Biochemist: An aspartate sits among leucines and an isoleucine on one helix of our target, a DUF91 domain-containing protein from Actinomycetes, putting a charge in an otherwise greasy patch. Facing it is a 64-residue, three-helix minibinder.

The target sequence is: MLQGCAERLKGVAHKADEHWLQSVLRRHPEALGLEQPVLRELPAWRPGGSLGTGQTTPRGRGFVDLAGLDAAGTLLLVETKLGADDMLVLQGLDYLIWAEANRERLTTRLDARKSIPFEISYCVGGKKGGDPSWSRHAKAQLSALAPDLRWHVQEVTNWTDDAPKAVRSPLRQLPV

The starting binder is: MRKSLGEEVIELIKKGKKEEKLDEDLIEEFREVIVERLSALGAPEYVDIYLRVVEAIVEDYKEQ

The two are predicted to dock like this:
Amino acid sequence: MLQGCAERLKGVAHKADEHWLQSVLRRHPEALGLEQPVLRELPAWRPGGSLGTGQTTPRGRGFVDLAGLDAAGTLLLVETKLGADDMLVLQGLDYLIWAEANRERLTTRLDARKSIPFEISYCVGGKKGGDPSWSRHAKAQLSALAPDLRWHVQEVTNWTDDAPKAVRSPLRQLPV
Amino acid sequence: MRKSLGEEVIELIKKGKKEEKLDEDLIEEFREVIVERLSALGAPEYVDIYLRVVEAIVEDYKEQ
């Protein structure tokens, strides 16, 4: 019983810390290489109206953490996690697929050319602002991504001091 | 609110692992769902890469 309570409290604290990390990155998008304007309310909308019946809340549309252009004019689709888990890679892939299906709308919002490259930015923070951990499952999934998809990893530290530092991992040096 | 495709896939893999049913029939069910869902989004060109990631997850779970 006490162990079960401790496990639930750990889960709640982990989600709260992940939301904290997300809010820090929303305040400091430049740490991730994003330039203004930054999009913070991108709906994770699906064609076919899966929310057309029985749906009552605005939250039913879903949201991406962040999106914006980097200095090279690439649209970065930011996926944020506290520790790299087995959902990270698929969540980023889901966002990329949605973004590509909405390319004209997104590029119009950004006043950018329709042909700009899109790229997944997997941004992983560590507990207490330290180095992130990487699950074996996340590494296996990253290894399976096609070489023609644009993606990168950013490891985020020092975010608990509201001064996040992000370091990109080169595509060829990603964990195996 | 409906779960994302990735959330649905991971839940099914975890269920299949728990039930010791990570087999070819499950992979074919994933293929059908992924093809349907990505085609509805107008993104069928992503089916192969999505499946490759899913298969890597399944193989990883089998080795646990």

Structural biologist: Every structure and binding outcome here comes from computational prediction, not measurement. That aspartate is the target's Asp94, flanked by Leu90, Leu93 and Ile97. The starting binder is the current lead, and mutations carry forward only if a variant improves on the lead.

Biochemist: Does L38V/Y46H do anything to binding at all?

Structural biologist: Yes, it is predicted to weaken it greatly. Both smaller side chains still meet target Ile97, but the binder shifts and its Arg52 loses a hydrogen bond to the backbone of target Ala144. The original bulk may help seat the helices.

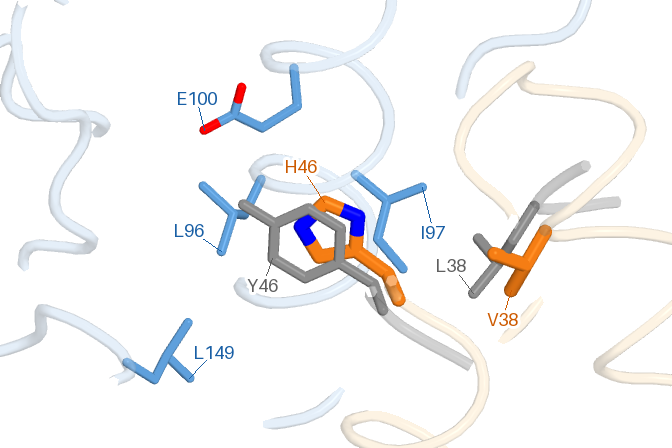
Y46H and L38V are shown near target Ile97 and Glu100, with old side chains gray, new ones orange and target residues blue. Here and below, any dashes link polar atoms that lie close in one sampled model; a bond that most other predictions lack is treated as absent in the text.

Biochemist: If I10R/L41W were the only difference from the current lead, would binding remain the same?

Structural biologist: No, predicted binding would decrease. Binder Arg10 forms a salt bridge with target Asp86 but gives up the isoleucine's contact with Leu90. The binder's large Trp41 only grazes the surface, and the pose moves, so the new charge pair may not repay the lost packing.

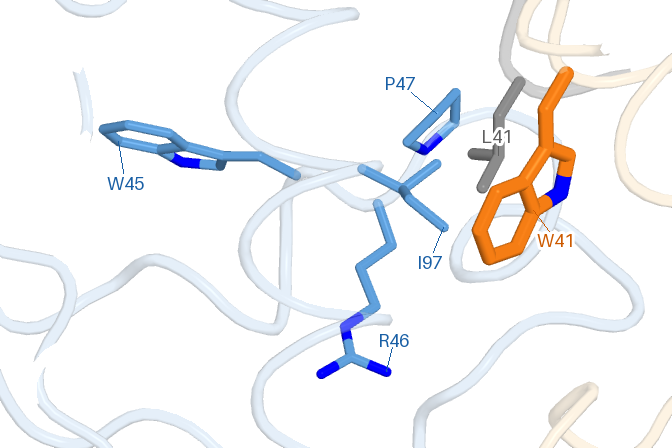
L41W is shown with target Trp45, Pro47 and Ile97.

Biochemist: Is binding preserved, improved, or reduced following L5F/I49P?

Structural biologist: Reduced, in the prediction. Binder Phe5 reaches target Leu51, but the proline loses the isoleucine's packing against target Ala146 and Leu149. Proline also lacks a backbone amide hydrogen and may disturb the third helix.

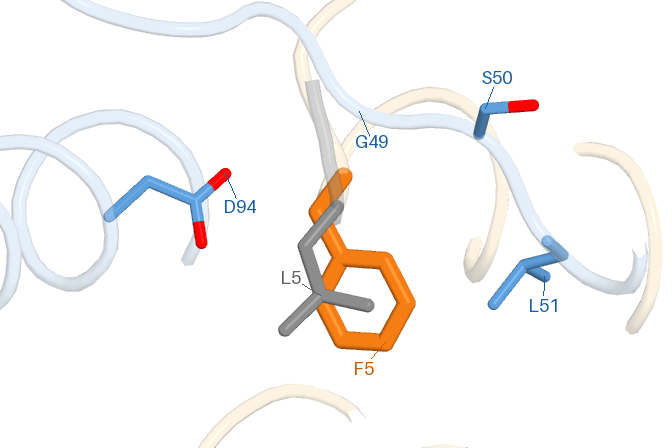
L5F is shown with target Gly49, Leu51 and Asp94.

Biochemist: Is the Y46R/Y50V variant a stronger binder than the current lead?

Structural biologist: No, it is predicted to be far weaker, with no reliable placement on the target. In the lead, Tyr46 covers target Ile97 and Glu100, while binder Tyr50 lies against target Leu90, Leu93 and Ile97 and hydrogen-bonds to Asp94. Removing both rings probably strips out the interface's center.

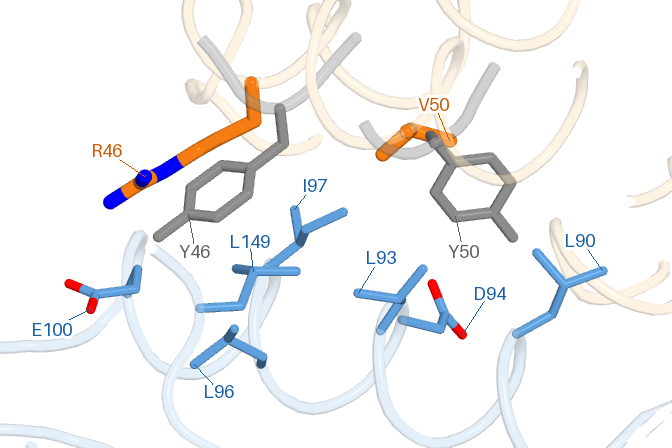
Y50V and Y46R are shown with target Leu90, Asp94, Ile97 and Glu100.

Biochemist: Does Y50I/E63Q weaken or strengthen binding?

Structural biologist: It sharply weakens computed binding. Binder Ile50 keeps target Leu93 and Ile97 but loses Leu90 and Asp94, and the backbone of binder Gly6 also lets go of that aspartate. Binder Glu63 hardly contacts the target, making the tyrosine's loss the likelier cause.

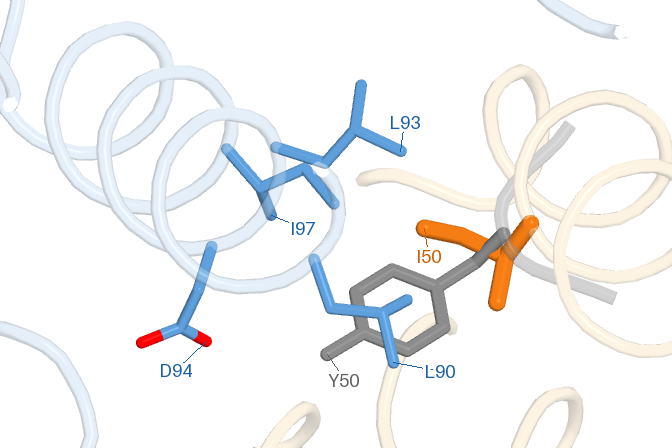
Y50I is shown with target Leu90, Leu93, Asp94 and Ile97.

Biochemist: Does A43V/Y50L have any effect on binding?

Structural biologist: Yes, it lowers the predicted affinity. Binder Val43 gains contact with target Glu100, but binder Leu50 holds only target Leu93. A hydrophobic side chain alone seems unable to replace tyrosine's reach and hydroxyl.

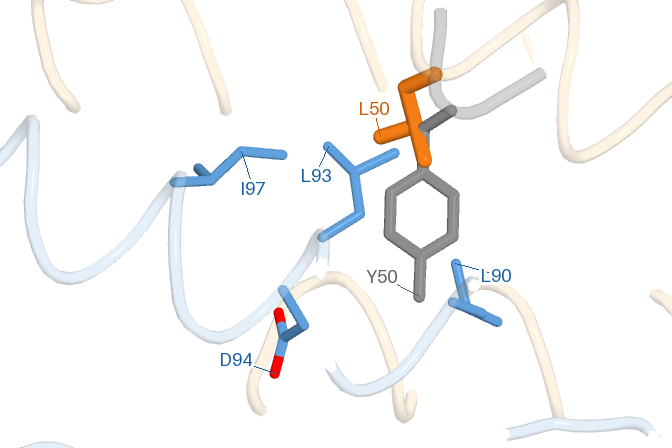
Y50L is shown with target Leu90, Leu93, Asp94 and Ile97.

Biochemist: With K3R/A43D as the only difference, would binding stay the same?

Structural biologist: No, it would be expected to decrease. Neither new residue makes a lasting target contact, and binder Ala43 only brushes target Ile97 in the lead. The contacts don't explain this loss.

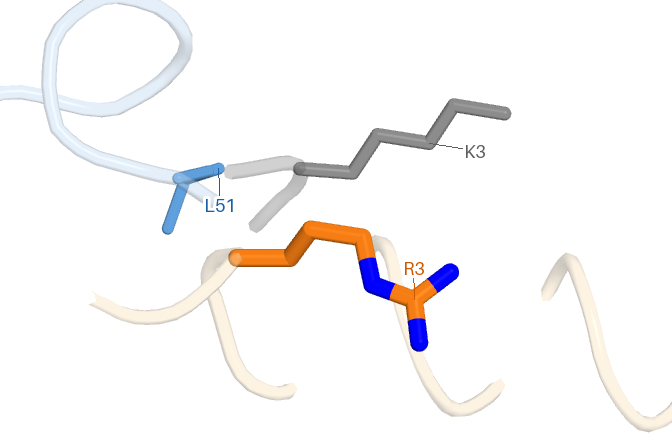
K3R is shown with target Leu51.

Biochemist: Is binding preserved, improved, or reduced after L38Y/Y50R?

Structural biologist: Greatly reduced, by prediction, and the binder finds no dependable orientation. Both original residues rest on target Ile97, so adding bulk at one and charge at the other plausibly spoils the fit to that nonpolar patch.

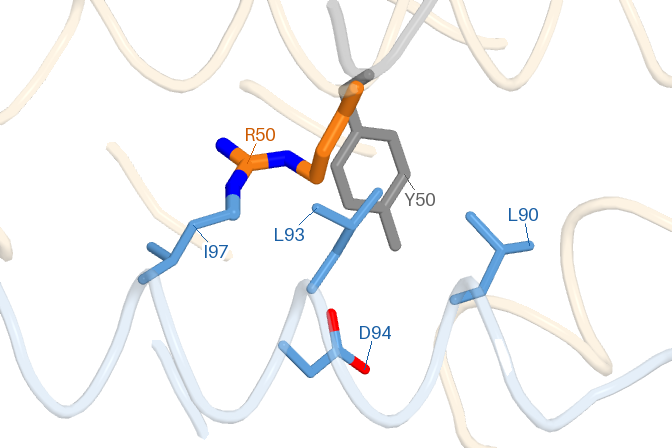
Y50R is shown with target Leu90, Leu93, Asp94 and Ile97.

Biochemist: Does the L41A/I49V variant bind more strongly than the current lead?

Structural biologist: No, it is modelled as equivalent, so the lead stays. Binder Ala41 loses the leucine's contact with target Pro47, while binder Val49 keeps target Ala146 and Leu149 and adds Leu145. Either both trims are tolerated or their effects cancel.

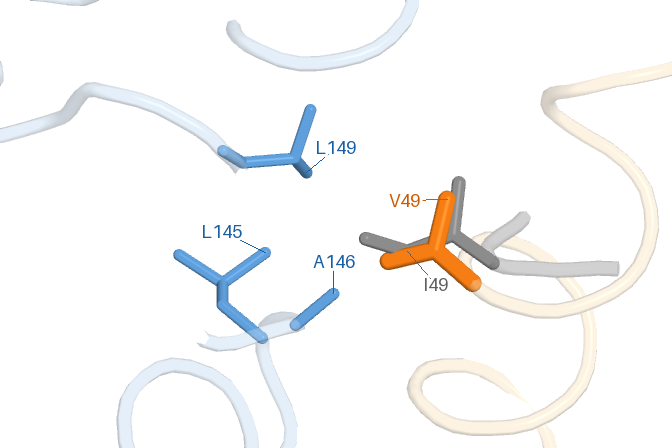
I49V is shown with target Leu145, Ala146 and Leu149.

Biochemist: Does Y50Q/D60Y strengthen or weaken binding?

Structural biologist: It weakens predicted binding severely, leaving no trustworthy pose. Besides removing the central ring, it replaces binder Asp60, which pairs with target Arg136 and hydrogen-bonds to His137. The two mutations' costs can't be separated.

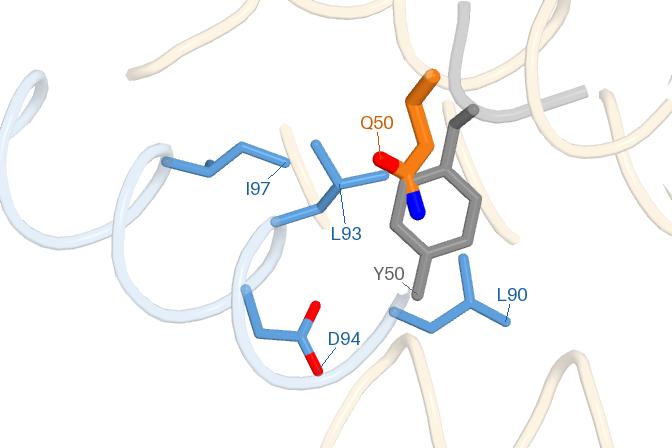
Y50Q is shown with target Leu90, Leu93, Asp94 and Ile97.

Biochemist: Does L5V/I57E change binding at all?

Structural biologist: Not really, it's predicted to be neutral. Binder position 5 remains marginal. Binder Glu57 trades packing against target Leu90 for hydrogen bonds to His137 and Gln141, apparently a fair exchange where nonpolar surface meets polar.

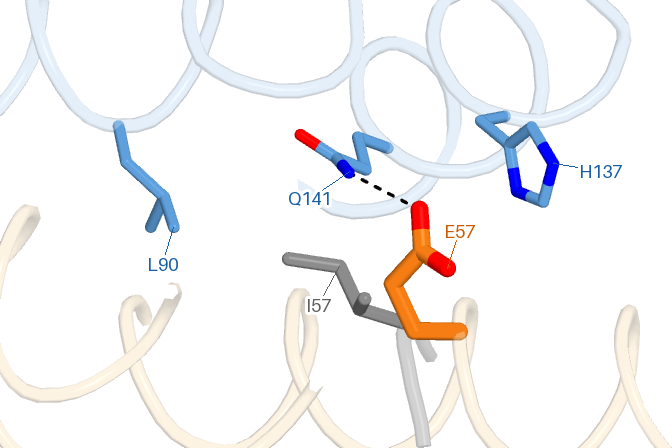
I57E is shown with target Leu90, His137 and Gln141.

Biochemist: If G6A/I10M were the only change, would binding remain the same?

Structural biologist: No, predicted binding would increase, and this becomes the current lead. Binder Ala6 keeps the backbone hydrogen bond to target Asp94 and adds packing against Leu90 and Gln91. Binder Met10 retains target Met87 and Leu90 while reaching Asp86. Both may fill spare room, and alanine favors a helix more than glycine does, but neither mutation can take sole credit.

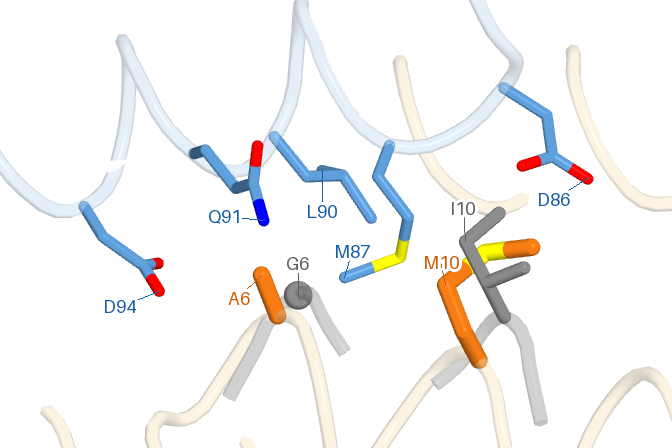
I10M and G6A are shown with target Asp86, Met87, Leu90, Gln91 and Asp94.

Biochemist: Is binding preserved, improved, or reduced following A56V/D60Q?

Structural biologist: Improved, in the prediction, so both mutations join the current lead. Binder Val56 settles against target Ala140 and Gln141, where alanine scarcely reaches the surface. Binder Gln60 stays against target His137, hydrogen-bonding to its backbone and to Gln141. Together they seem to fit this target helix more closely.

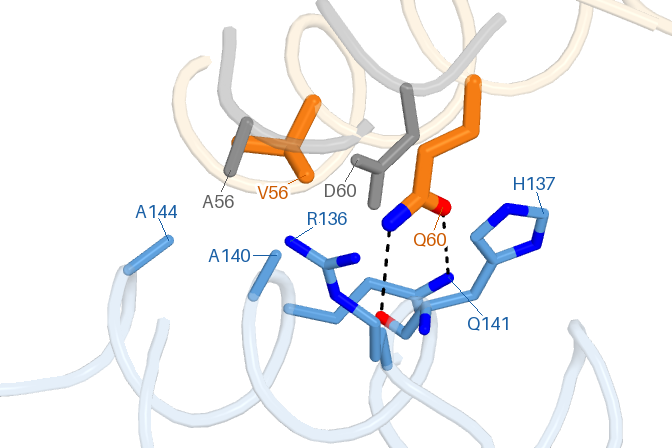
D60Q and A56V are shown with target His137, Ala140 and Gln141.

Biochemist: Is the L38P/Y50R variant a stronger binder than the current lead?

Structural biologist: No, it is computed to be much weaker. Binder Arg50 makes a salt bridge with target Asp94, yet the pose shifts and binder Ala6 loses its hydrogen bond to that aspartate. Binder Pro38 abandons target Trp45 and Ile97 and may distort the second helix. Pairing the charges isn't enough here.

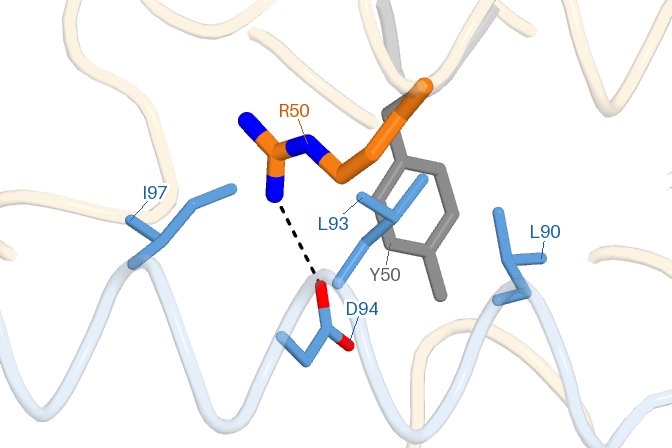
Y50R is shown with target Leu90, Leu93, Asp94 and Ile97.

Biochemist: Does L41Q/R52K weaken or strengthen binding?

Structural biologist: Neither; predicted binding is steady. Binder Gln41 loses the leucine's close fit to target Trp45, Ile97 and Ala101. Binder Lys52 keeps the hydrogen bond to target Ala144's backbone but drops the salt bridge with Asp148. Those lost contacts appear dispensable.

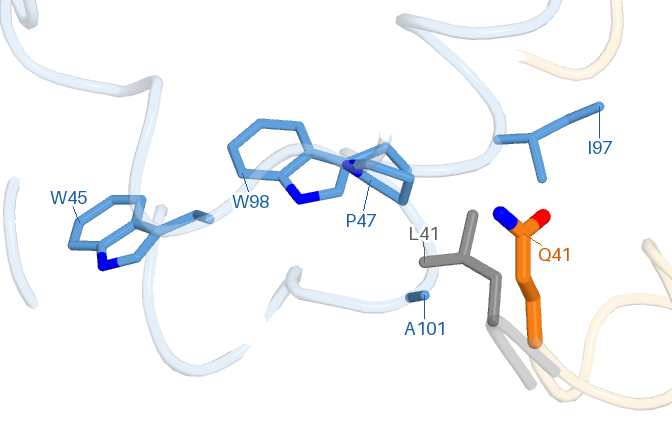
L41Q is shown with target Trp45, Pro47, Ile97 and Ala101.

Biochemist: Does Y46F/Q60S do anything to binding?

Structural biologist: Not really, it's neutral as modelled. Binder Phe46 still covers target Ile97 and Glu100, suggesting that the ring matters more than the hydroxyl. Binder Ser60 touches target His137 without glutamine's hydrogen bonds, so those may not be essential.

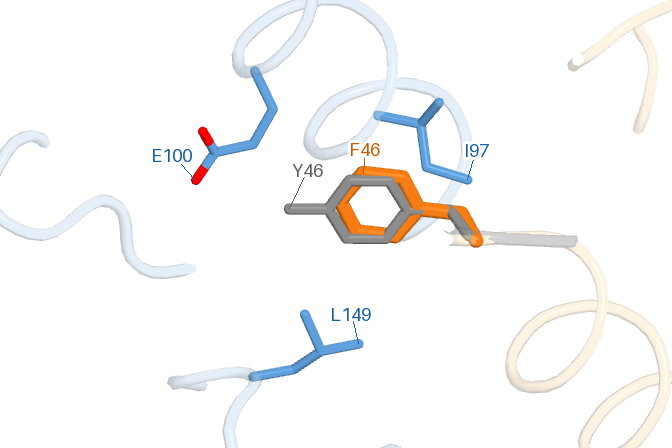
Y46F is shown with target Ile97, Glu100 and Leu149.

Biochemist: If E7K/V53E were all that differed from the current lead, would binding hold level?

Structural biologist: Yes, it would be expected to stay about the same. Binder position 7 meets target Met87 with either charge. Binder Glu53 keeps target Leu90, adds Leu93 and hydrogen-bonds to Leu145's backbone, perhaps offsetting contacts lost by binder Ile49 and Arg52.

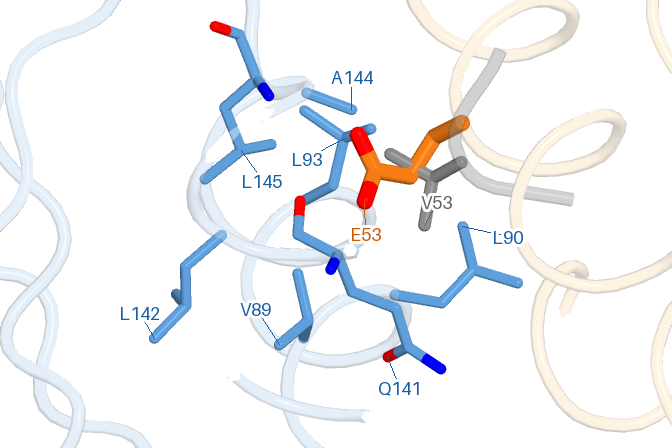
V53E is shown with target Leu90, Leu93 and Leu145.

Biochemist: Does A6F/V56A leave binding preserved, improved, or reduced?

Structural biologist: Reduced, according to the prediction. Binder Phe6 reaches target Met87, but binder Glu7 loses that residue and binder Met10 loses target Leu90, which suggests crowding. Binder Ala56 also gives up target Ala140, so either mutation could be responsible.

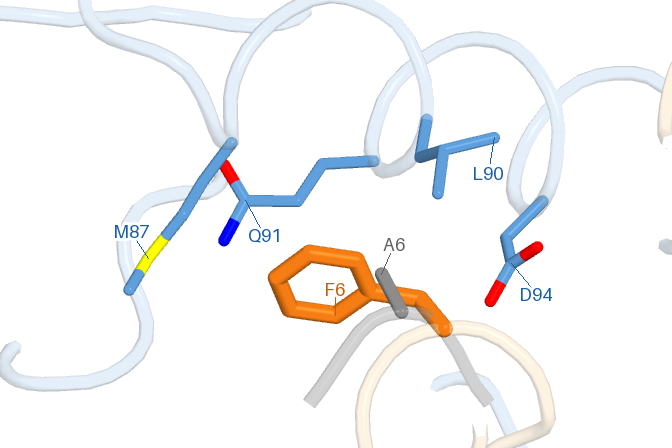
A6F is shown with target Met87, Leu90, Gln91 and Asp94.

Biochemist: Is the R2N/I49V variant stronger than the current lead?

Structural biologist: No, predicted binding is equivalent. Binder Asn2 loses the arginine's contact with target Pro47, while binder Val49 keeps target Leu149 and exchanges Asp148 for Leu145. Valine again seems an adequate substitute.

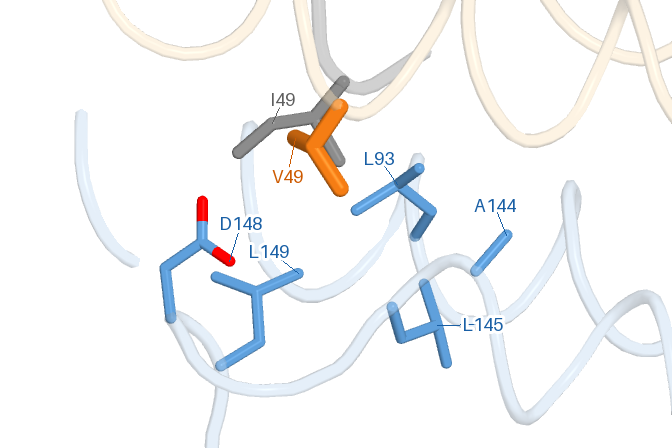
I49V is shown with target Leu145, Asp148 and Leu149.

Biochemist: Which design comes out best overall?

Structural biologist: The one carrying G6A/I10M/A56V/D60Q. It is predicted to bind better than the start, and its interface is modelled with confidence.

Its sequence is: MRKSLAEEVMELIKKGKKEEKLDEDLIEEFREVIVERLSALGAPEYVDIYLRVVEVIVEQYKEQ

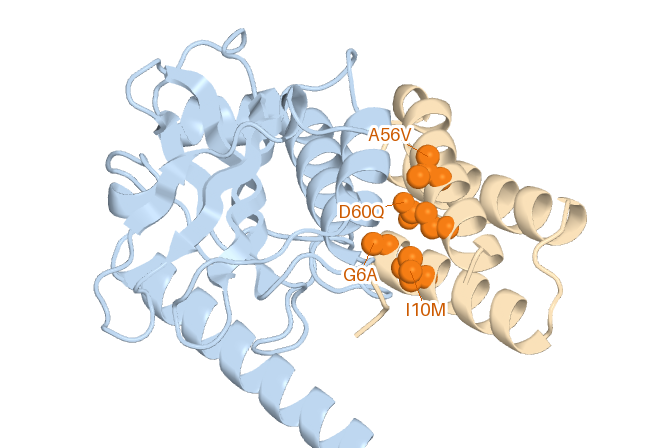
The whole final complex is shown with the target pale blue, the binder pale orange and the side chains of G6A/I10M/A56V/D60Q as orange spheres.

Biochemist: So what does this target want from a binder?

Structural biologist: The predictions favor tyrosine at binder position 50, with its ring against target Leu90, Leu93 and Ile97 and a hydrogen bond to Asp94. Every variant replacing it fares worse, although each carries a second mutation. Beside it, they favor the binder's Leu38 and a tyrosine or phenylalanine at 46, both covering target Ile97.

Around that center, they favor modest additions that fit. On the binder's first helix, that means a small Ala6, its backbone bonded to target Asp94, paired with a flexible, nonpolar Met10. On the third, it means Val56 paired with Gln60, facing the target's His137 to Gln141 stretch, though serine at 60 appears tolerable. Binder position 49 accepts isoleucine or valine, and positions 7, 41, 52, 53 and 57 allow some polar or charged substitutions.

They disfavor variants with proline inside the binder's helices or bulky rings at positions 6 and 41, and those that gain a salt bridge while giving up hydrophobic packing.